The target is the bacterial cell division protein ZapA.

Target sequence: MAKEVNIKIYGQEYRLRTDAQPKVIEECANYLSETMKQVAGSDTSSTPQLRLVIFAAMNIAAQLFECKKKKDEVINQVEAKTIAITEFIEDKISDIESSQN

Starting binder sequence: SSSVPYAVEPDEDDPDSFFVKVEIDGETFELDGDSEAESEEEKEAQMLGFLQELIAALGREREKLDDGDPDAELINALHDLLAAIAESAEDELS

In silico complex, binder last:
Amino acid sequence: MAKEVNIKIYGQEYRLRTDAQPKVIEECANYLSETMKQVAGSDTSSTPQLRLVIFAAMNIAAQLFECKKKKDEVINQVEAKTIAITEFIEDKISDIESSQN
Amino acid sequence: SSSVPYAVEPDEDDPDSFFVKVEIDGETFELDGDSEAESEEEKEAQMLGFLQELIAALGREREKLDDGDPDAELINALHDLLAAIAESAEDELS
């Protein structure tokens, strides 16, 4: 159930509607703030805040989808190996059935 | 390890210029900050449009996931945070 909450990101407060657990939304907001700090580096006063937010969001999205891509690659590799093993077993069964004649 | 993710690379020759590339489920999203000279207002509107496209992409990915998927929780949280930021930025531009 979505709730309206206030959350602070990089010193600015936002009101948002979310059904994410409070722990998850707070952790994401903190990570976003830290990423904004990293993107700003030593030049924190000259860069518009909207630009920092976009770069931080892009960094986080890239990390999230790279992690998802790696998970999908592992799953695909397991599936491919399962198919190969199944085909190998079927071939051996077929060999056995043919030789029993 | 790097302090900046692989998909975001500042331009080494011009620190005020940047190129951002993100791949989401086979779709590529690019923002080139080293384009033609534009007003700061035009740059912010372009950036806001890009952010809104990213939010939409996150929403589509969330719809693909079961509620029990750990990625669903993270995508949902990120989506909601970015949507709040985009709404605030829209108010500032209007």
């Amino acid at each position: 159930m979505a709730k309206e909450v206030n959350i602070k990101i990089y010193g600015q407060e936002y009101r948002l509607r979310t059904d994410a657990q409070p722990k998850v939304i707070e952790e994401c907001a903190n990570y976003l703030s830290e990423t904004m700090k990293q993107v700003a580096g030593s030049d924190t006063s000259s860069t518009p805040q909207l630009r920092l937010v976009i770069f931080a969001a892009m960094n986080i999205a890239a990390q999230l989808f790279e992690c998802k891509k790696k998970k999908d690659e592992v799953i695909n590799q397991v599936e491919a190996k399962t198919i190969a093993i199944t085909e190998f077993i079927e071939d051996k069964i077929s060999d056995i059935e043919s030789s029993q004649n | 390890s790097s302090s900046v993710p692989y998909a975001v690379e500042p331009d080494e020759d011009d620190p005020d210029s940047f190129f951002v590339k993100v791949e989401i489920d086979g779709e590529t999203f690019e923002l080139d900050g080293d384009s033609e000279a534009e007003s700061e207002e035009e740059k912010e509107a372009q950036m806001l449009g890009f952010l809104q496209e990213l939010i939409a992409a996150l929403g589509r990915e969330r719809e693909k996931l079961d509620d029990g998927d750990p990625d669903a929780e993270l995508i949902n949280a990120l989506h909601d945070l970015l949507a709040a930021i985009a709404e605030s930025a829209e108010d500032e531009l209007s």

All structures and binding outcomes here are computer predictions, not measurements.

## Variant 1: I85L

Problem: Ile85, in the binder's second helix, packs against target Ile9, Tyr14 and Val53. Hypothetically, would I85L make binding worse or better than in the baseline, for now the starting design?

Solution: Worse, by prediction, so Ile85 stays. Leucine reaches the same residues, and the contacts alone do not explain the loss. Its branch lies farther from the backbone, which may fit this hydrophobic patch less well.

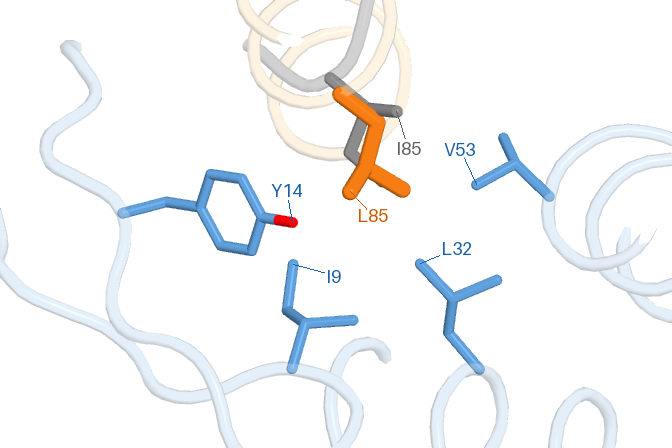
I85L beside target Ile9, Tyr14, Leu32 and Val53, with the old side chain gray, the new one orange and target residues blue. Each close-up shows one of several predicted models, with close polar atoms joined by dashes; the text goes by what most predictions agree on, which may be fewer bonds.

## Variant 2: M47E

Problem: Met47, in the binder's first helix, rests on target Arg51 and Ile54. In the computational model, does M47E tighten or loosen the complex?

Solution: It tightens the modelled complex, and M47E enters the baseline. Glutamate keeps both contacts, adds target Leu50 and forms a salt bridge with Arg51. Its carbon stem can still pack while its tip pairs with the positive charge, which probably explains the gain.

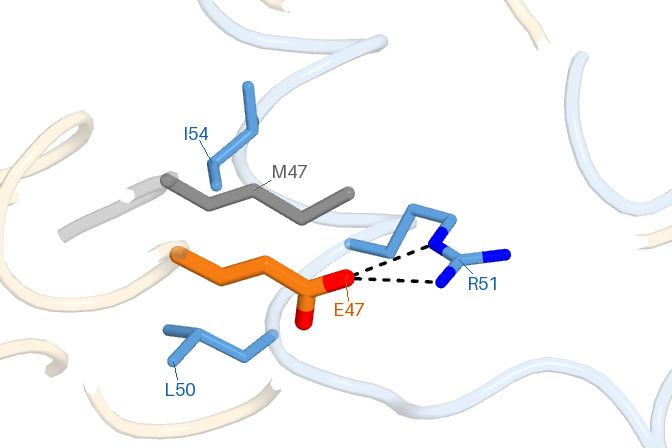
M47E with target Leu50, Arg51 and Ile54.

## Variant 3: I85T

Problem: Binder Ile85 still sits against target Ile9, Tyr14 and Val53. Is the I85T variant predicted to be a stronger or weaker binder than the baseline?

Solution: Neither; it is about on par, and Ile85 remains. Threonine holds Tyr14 and Val53 but loses Ile9. Like isoleucine and unlike leucine, it branches right next to the backbone, so shape may matter more here than hydrophobic bulk.

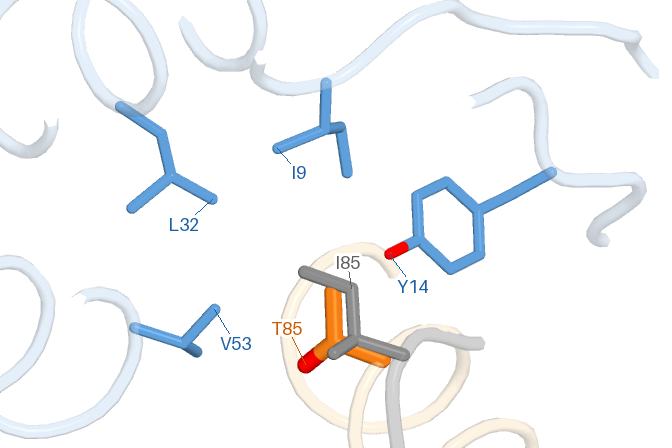
I85T with target Ile9, Tyr14, Leu32 and Val53.

## Variant 4: L58F

Problem: Leu58, in the binder's first helix, only grazes target Phe65. Would L58F make predicted binding worse or better?

Solution: Neither, and the baseline keeps leucine. The ring packs against target Ala61 and Phe65, so there appears to be room for it, but the added contact brings no clear advantage.

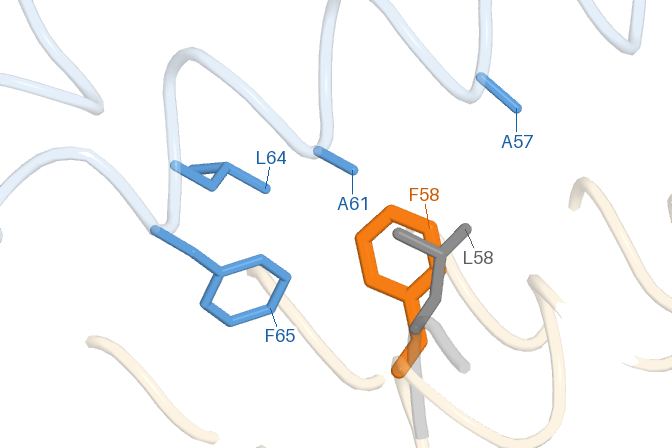
L58F with target Ala57, Ala61, Leu64 and Phe65.

## Variant 5: F18V

Problem: Phe18, on a binder loop, lies against target Arg51 and Phe55. Does F18V tighten or loosen the modelled complex?

Solution: Neither; the prediction is essentially unchanged, and Phe18 stays. Valine still touches Phe55 but no longer Arg51, suggesting that the phenyl ring's contact with arginine contributes little.

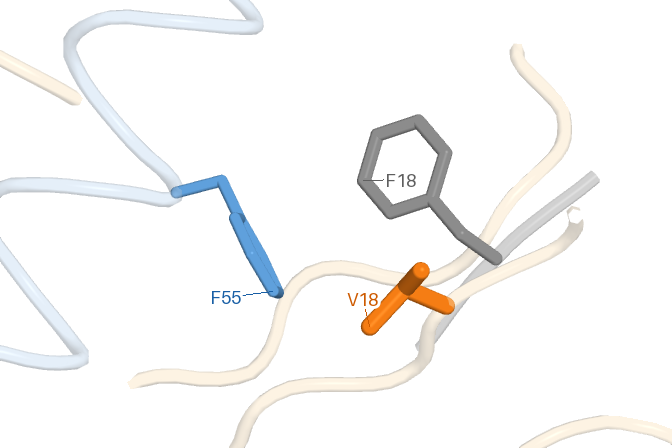
F18V near target Phe55, with the old binder laid onto the new pose.

## Variant 6: A84Y

Problem: Ala84, in the binder's second helix, brushes Tyr14, Arg15 and Leu16 on a target strand. Is the A84Y variant expected to bind more strongly or more weakly than the baseline?

Solution: Far more weakly in the model, and it is set aside. The binder finds no reliable placement, so no new contacts can be read. A plausible cause is that tyrosine is too large for the gap between helix and strand.

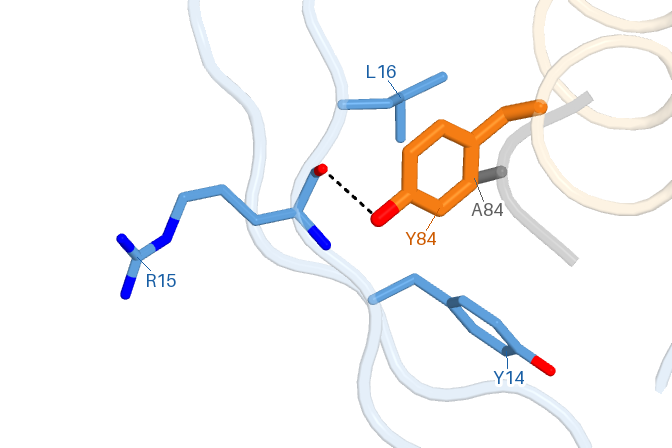
A84Y with target Tyr14, Arg15 and Leu16.

## Variant 7: F18E

Problem: The binder's Phe18 contacts target Arg51 and Phe55. Hypothetically, would the charged substitution F18E make binding worse or better?

Solution: Neither, by prediction, so it is not kept. Glutamate makes no lasting contact with the target, despite the arginine nearby. Binder Leu31 now meets target Phe55, and the backbone of binder Asp32 hydrogen-bonds to Arg51, which may make up for the missing ring.

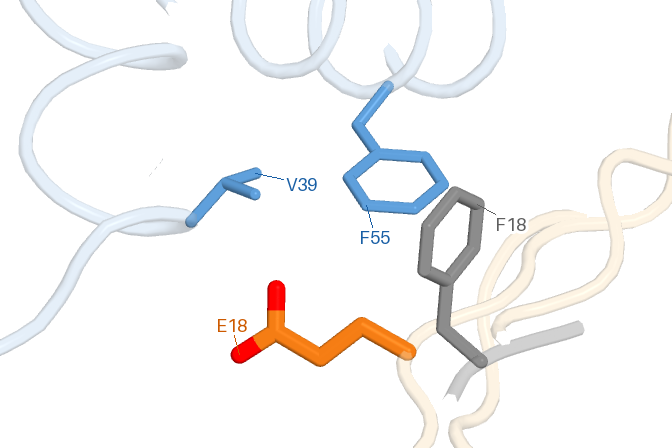
F18E near target Val39 and Phe55, with the old binder laid onto the new pose.

## Variant 8: P5S

Problem: Pro5, in a loop near the binder's N-terminus, touches target Ala62. In the model, does P5S tighten or loosen the complex?

Solution: Neither, and proline stays. Serine has no consistent partner, while neighbouring binder Val4 picks up target Phe65. This end of the chain seems able to trade one small contact for another.

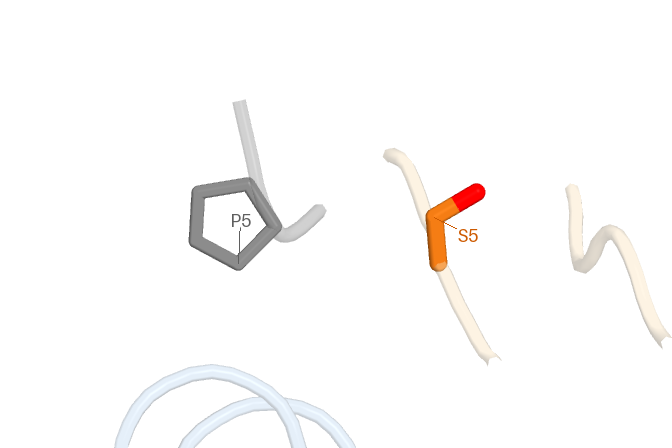
P5S with the old binder laid onto the new pose and no target residue close enough to be drawn.

## Variant 9: L78Q

Problem: Leu78, in the binder's second helix, makes light contact with target Ile60. Is the L78Q variant a stronger or weaker predicted binder than the baseline?

Solution: Weaker, so Leu78 remains. Glutamine actually touches more of the target, reaching Cys28, Ile60 and Leu64. These neighbours are nonpolar, however, and burying an amide without hydrogen-bond partners probably costs more than the packing returns.

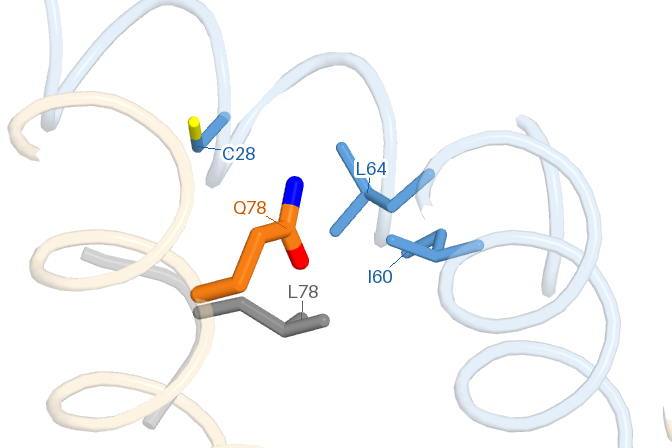
L78Q with target Cys28, Ile60 and Leu64.

## Variant 10: L74W

Problem: Leu74, early in the binder's second helix, skims target Cys28 and Leu64. Would L74W make modelled binding worse or better?

Solution: Neither, and it is not carried forward. Tryptophan spreads across target Cys28, Tyr31, Ile60 and Leu64. The site seems open enough to accept a large ring without rewarding it.

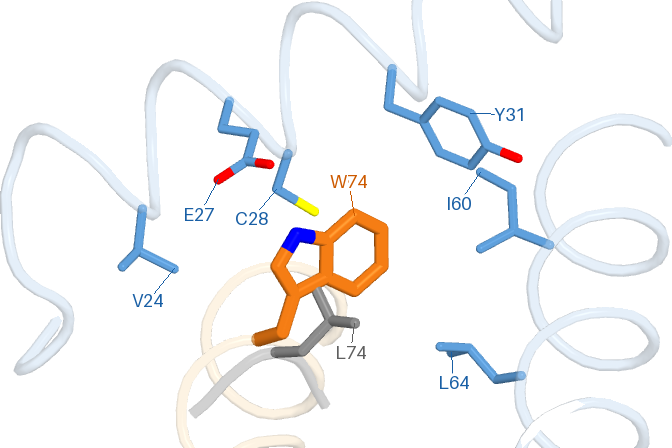
L74W with target Val24, Glu27, Cys28, Tyr31, Ile60 and Leu64.

## Variant 11: F18Y

Problem: Binder Phe18 rests on target Arg51 and Phe55. Does adding a hydroxyl through F18Y tighten or loosen the computed complex?

Solution: It tightens the computed complex, and F18Y joins M47E in the baseline. Tyrosine has the same partners and shows no new hydrogen bond, so the contacts leave the gain unexplained. Since valine and glutamate each match phenylalanine, the benefit may lie in combining a ring with a polar tip beside arginine.

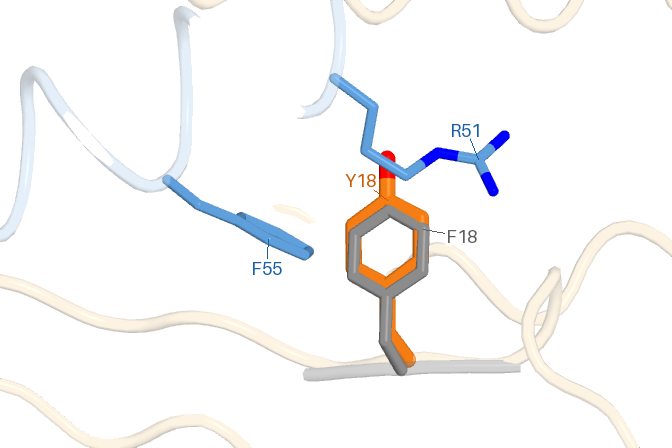
F18Y with target Arg51 and Phe55.

## Variant 12: E61I

Problem: Glu61, in the binder's first helix, leans on target Phe65. Is the E61I variant predicted to bind more strongly or more weakly than the baseline?

Solution: More weakly, and it is dropped. Isoleucine also packs on Phe65, but binder Tyr6 loses target Asn59 and Ala62 as contacts shift elsewhere. That rearrangement may be the cost; a hydrophobic partner alone is no assurance that a more hydrophobic side chain will help.

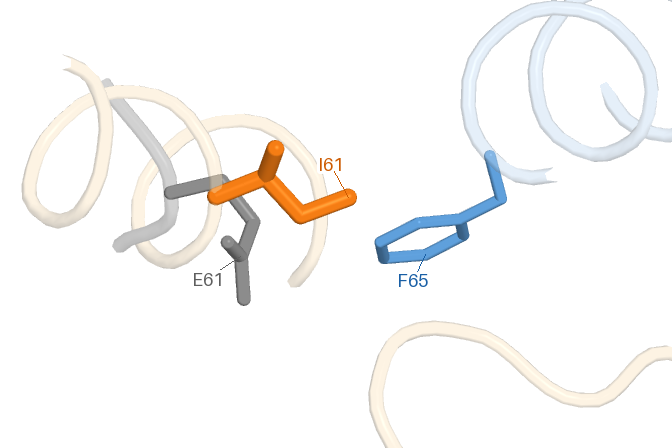
E61I with target Phe65.

## Variant 13: D71E

Problem: Asp71, in the binder's second helix, forms a salt bridge with target Lys71. Hypothetically, would D71E make binding worse or better?

Solution: Neither in the model, so aspartate stays. The longer glutamate preserves the bridge and also touches target Leu64 and Lys68. A flexible lysine can presumably meet either acid.

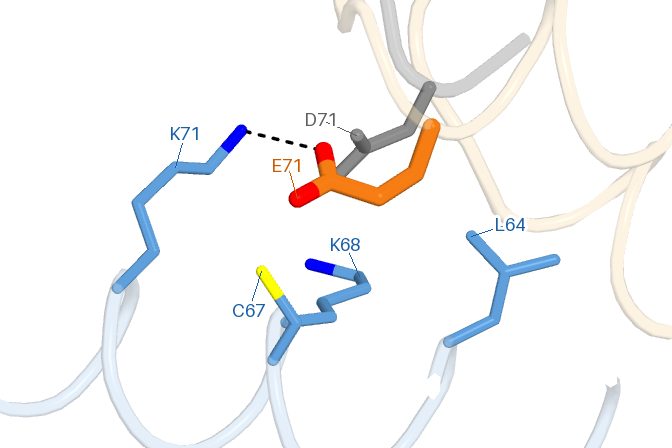
D71E with target Leu64, Cys67, Lys68 and Lys71.

## Variant 14: L74V

Problem: In the current baseline, binder Leu74 packs against target Leu64. Does L74V tighten or loosen the modelled complex?

Solution: Neither, and leucine is retained. Valine makes only glancing contact with target Val24, Cys28 and Leu64. With both tryptophan and valine tolerated, side-chain size seems to matter little here.

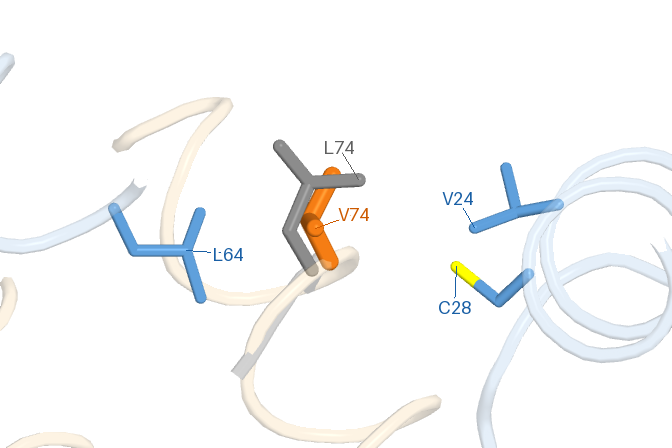
L74V with target Val24, Cys28 and Leu64.

## Variant 15: L48Q and E73D

Problem: Leu48, in the binder's first helix, grazes target Leu50. Glu73, in its second, packs on target Gln21 and Val24 and hydrogen-bonds to the Gln21 backbone. Is the variant with L48Q and E73D a stronger or weaker predicted binder than the baseline?

Solution: Weaker, and neither substitution is kept. Gln48 packs on Leu50, while the shorter Asp73 holds Val24 but loses Gln21. Either a polar group beside leucine or the lost hydrogen bond could contribute, and the pair cannot be separated.

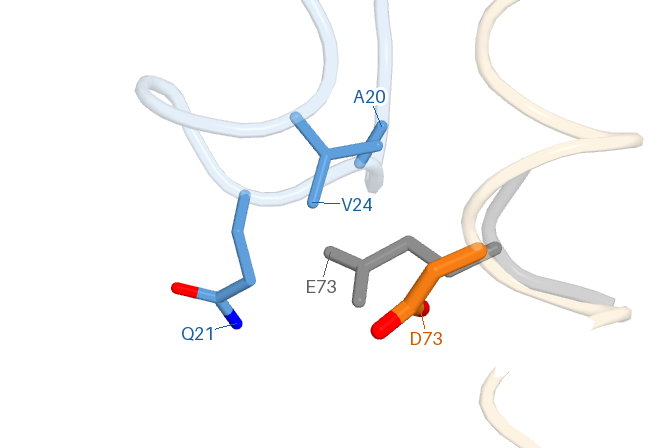
E73D with target Ala20, Gln21 and Val24.

## Variant 16: Y6L and L82M

Problem: Tyr6, on a binder loop, hydrogen-bonds to target Asn59 and packs on it and Ala62. Leu82, in the binder's second helix, touches target Ala57. Would Y6L with L82M make predicted binding worse or better?

Solution: Worse, so both are discarded. Leu6 lies against target Gln38, Val39 and Asn59 with no hydrogen bond, and Met82 reaches target Ile60 as well as Ala57. Binder Val20, Glu47 and Phe50 each lose a contact. The missing bond or the shifted packing may be responsible, but neither substitution can be blamed alone.

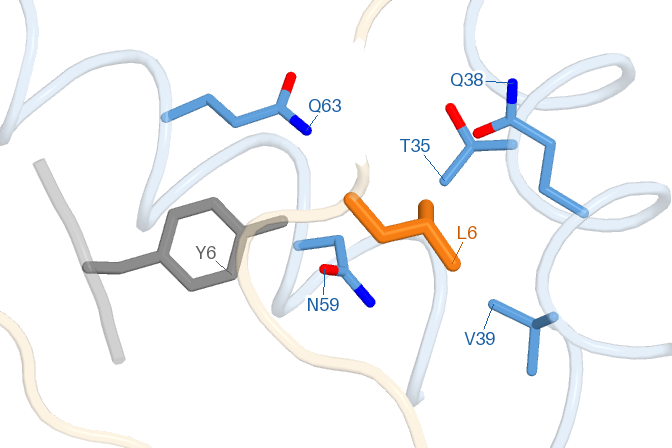
Y6L near target Thr35, Gln38, Val39, Asn59 and Gln63, with the old binder laid onto the new pose.

## Variant 17: A84V

Problem: Binder Ala84 lightly touches target Tyr14, Arg15 and Leu16. In the computational model, does A84V tighten or loosen the complex?

Solution: Neither, and alanine stays. Valine packs against Tyr14 and Leu16, while binder Ser88 loses its contact with Tyr14. The gap apparently admits a modest increase in size, though not tyrosine.

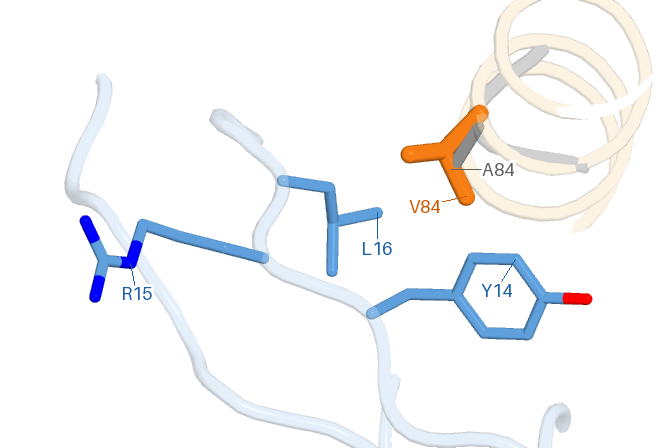
A84V with target Tyr14, Arg15 and Leu16.

## Variant 18: E61S and E73I

Problem: Binder Glu61 touches target Phe65, and binder Glu73 meets target Val24 and Gln21, hydrogen-bonding to the latter's backbone. Is the variant with E61S and E73I expected to bind more strongly or more weakly than the baseline?

Solution: More strongly in the model, and both substitutions are kept. Ser61 still touches Phe65, and Ile73 packs on Val24 but gives up Gln21, so that hydrogen bond is not essential. Binder Ile24 and Asp25 gain contact with target Ala61 and Phe65, respectively. A small residue at 61 may leave room that isoleucine does not, or Ile73 may suit the nonpolar valine; the credit cannot be divided.

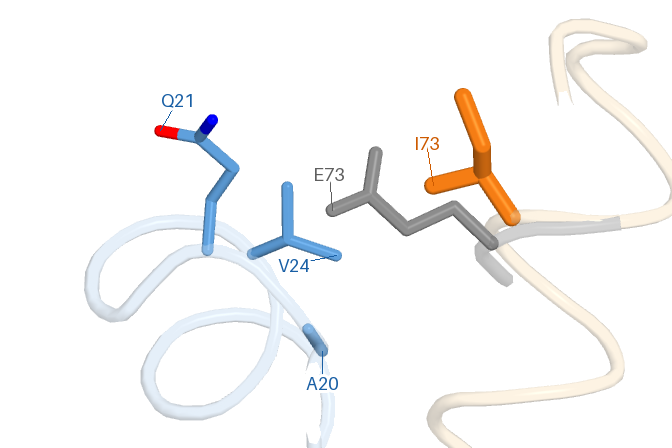
E73I with target Ala20, Gln21 and Val24.

## What ZapA asks of a binder

The best design carries F18Y, M47E, E61S and E73I. Its predicted binding is far better than that of the starting design, and its interface is modelled with confidence.

Final binder sequence: SSSVPYAVEPDEDDPDSYFVKVEIDGETFELDGDSEAESEEEKEAQELGFLQELIAALGRSREKLDDGDPDAILINALHDLLAAIAESAEDELS

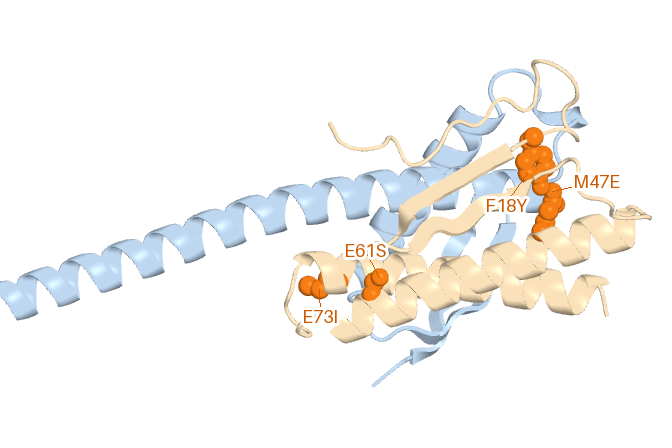
The final complex, with the target pale blue, the binder pale orange and side chains that differ from the start as orange spheres.

The predictions favor a largely hydrophobic interface. Binder Val20, Val22, Ile24, Phe50 and Leu58 cover target Ile54, Phe55, Met58, Ala61, Ala62 and Phe65. From the second helix, binder Leu78, Leu81, Leu82 and Ile85 meet target Ile9, Tyr14, Ile25, Cys28, Val53, Ala57 and Ile60. Many of these binder positions are never varied, so their importance is inferred from the structure.

Around that core, the model favors an acid at binder position 47 and tyrosine at 18, both against target Arg51, and accepts either acid at 71 opposite target Lys71. It prefers a nonpolar residue at 78, a small one at 84 and branching next to the backbone at 85. Ser61 and Ile73 are favored as a pair.

The predictions argue against a large ring at 84, glutamine at 78, leucine at 85 and isoleucine at 61, and against the pairs L48Q with E73D and Y6L with L82M. Extra bulk at 58 or 74 adds contacts without improving predicted binding, so a side chain's fit and chemistry are better guides than how much of ZapA it touches.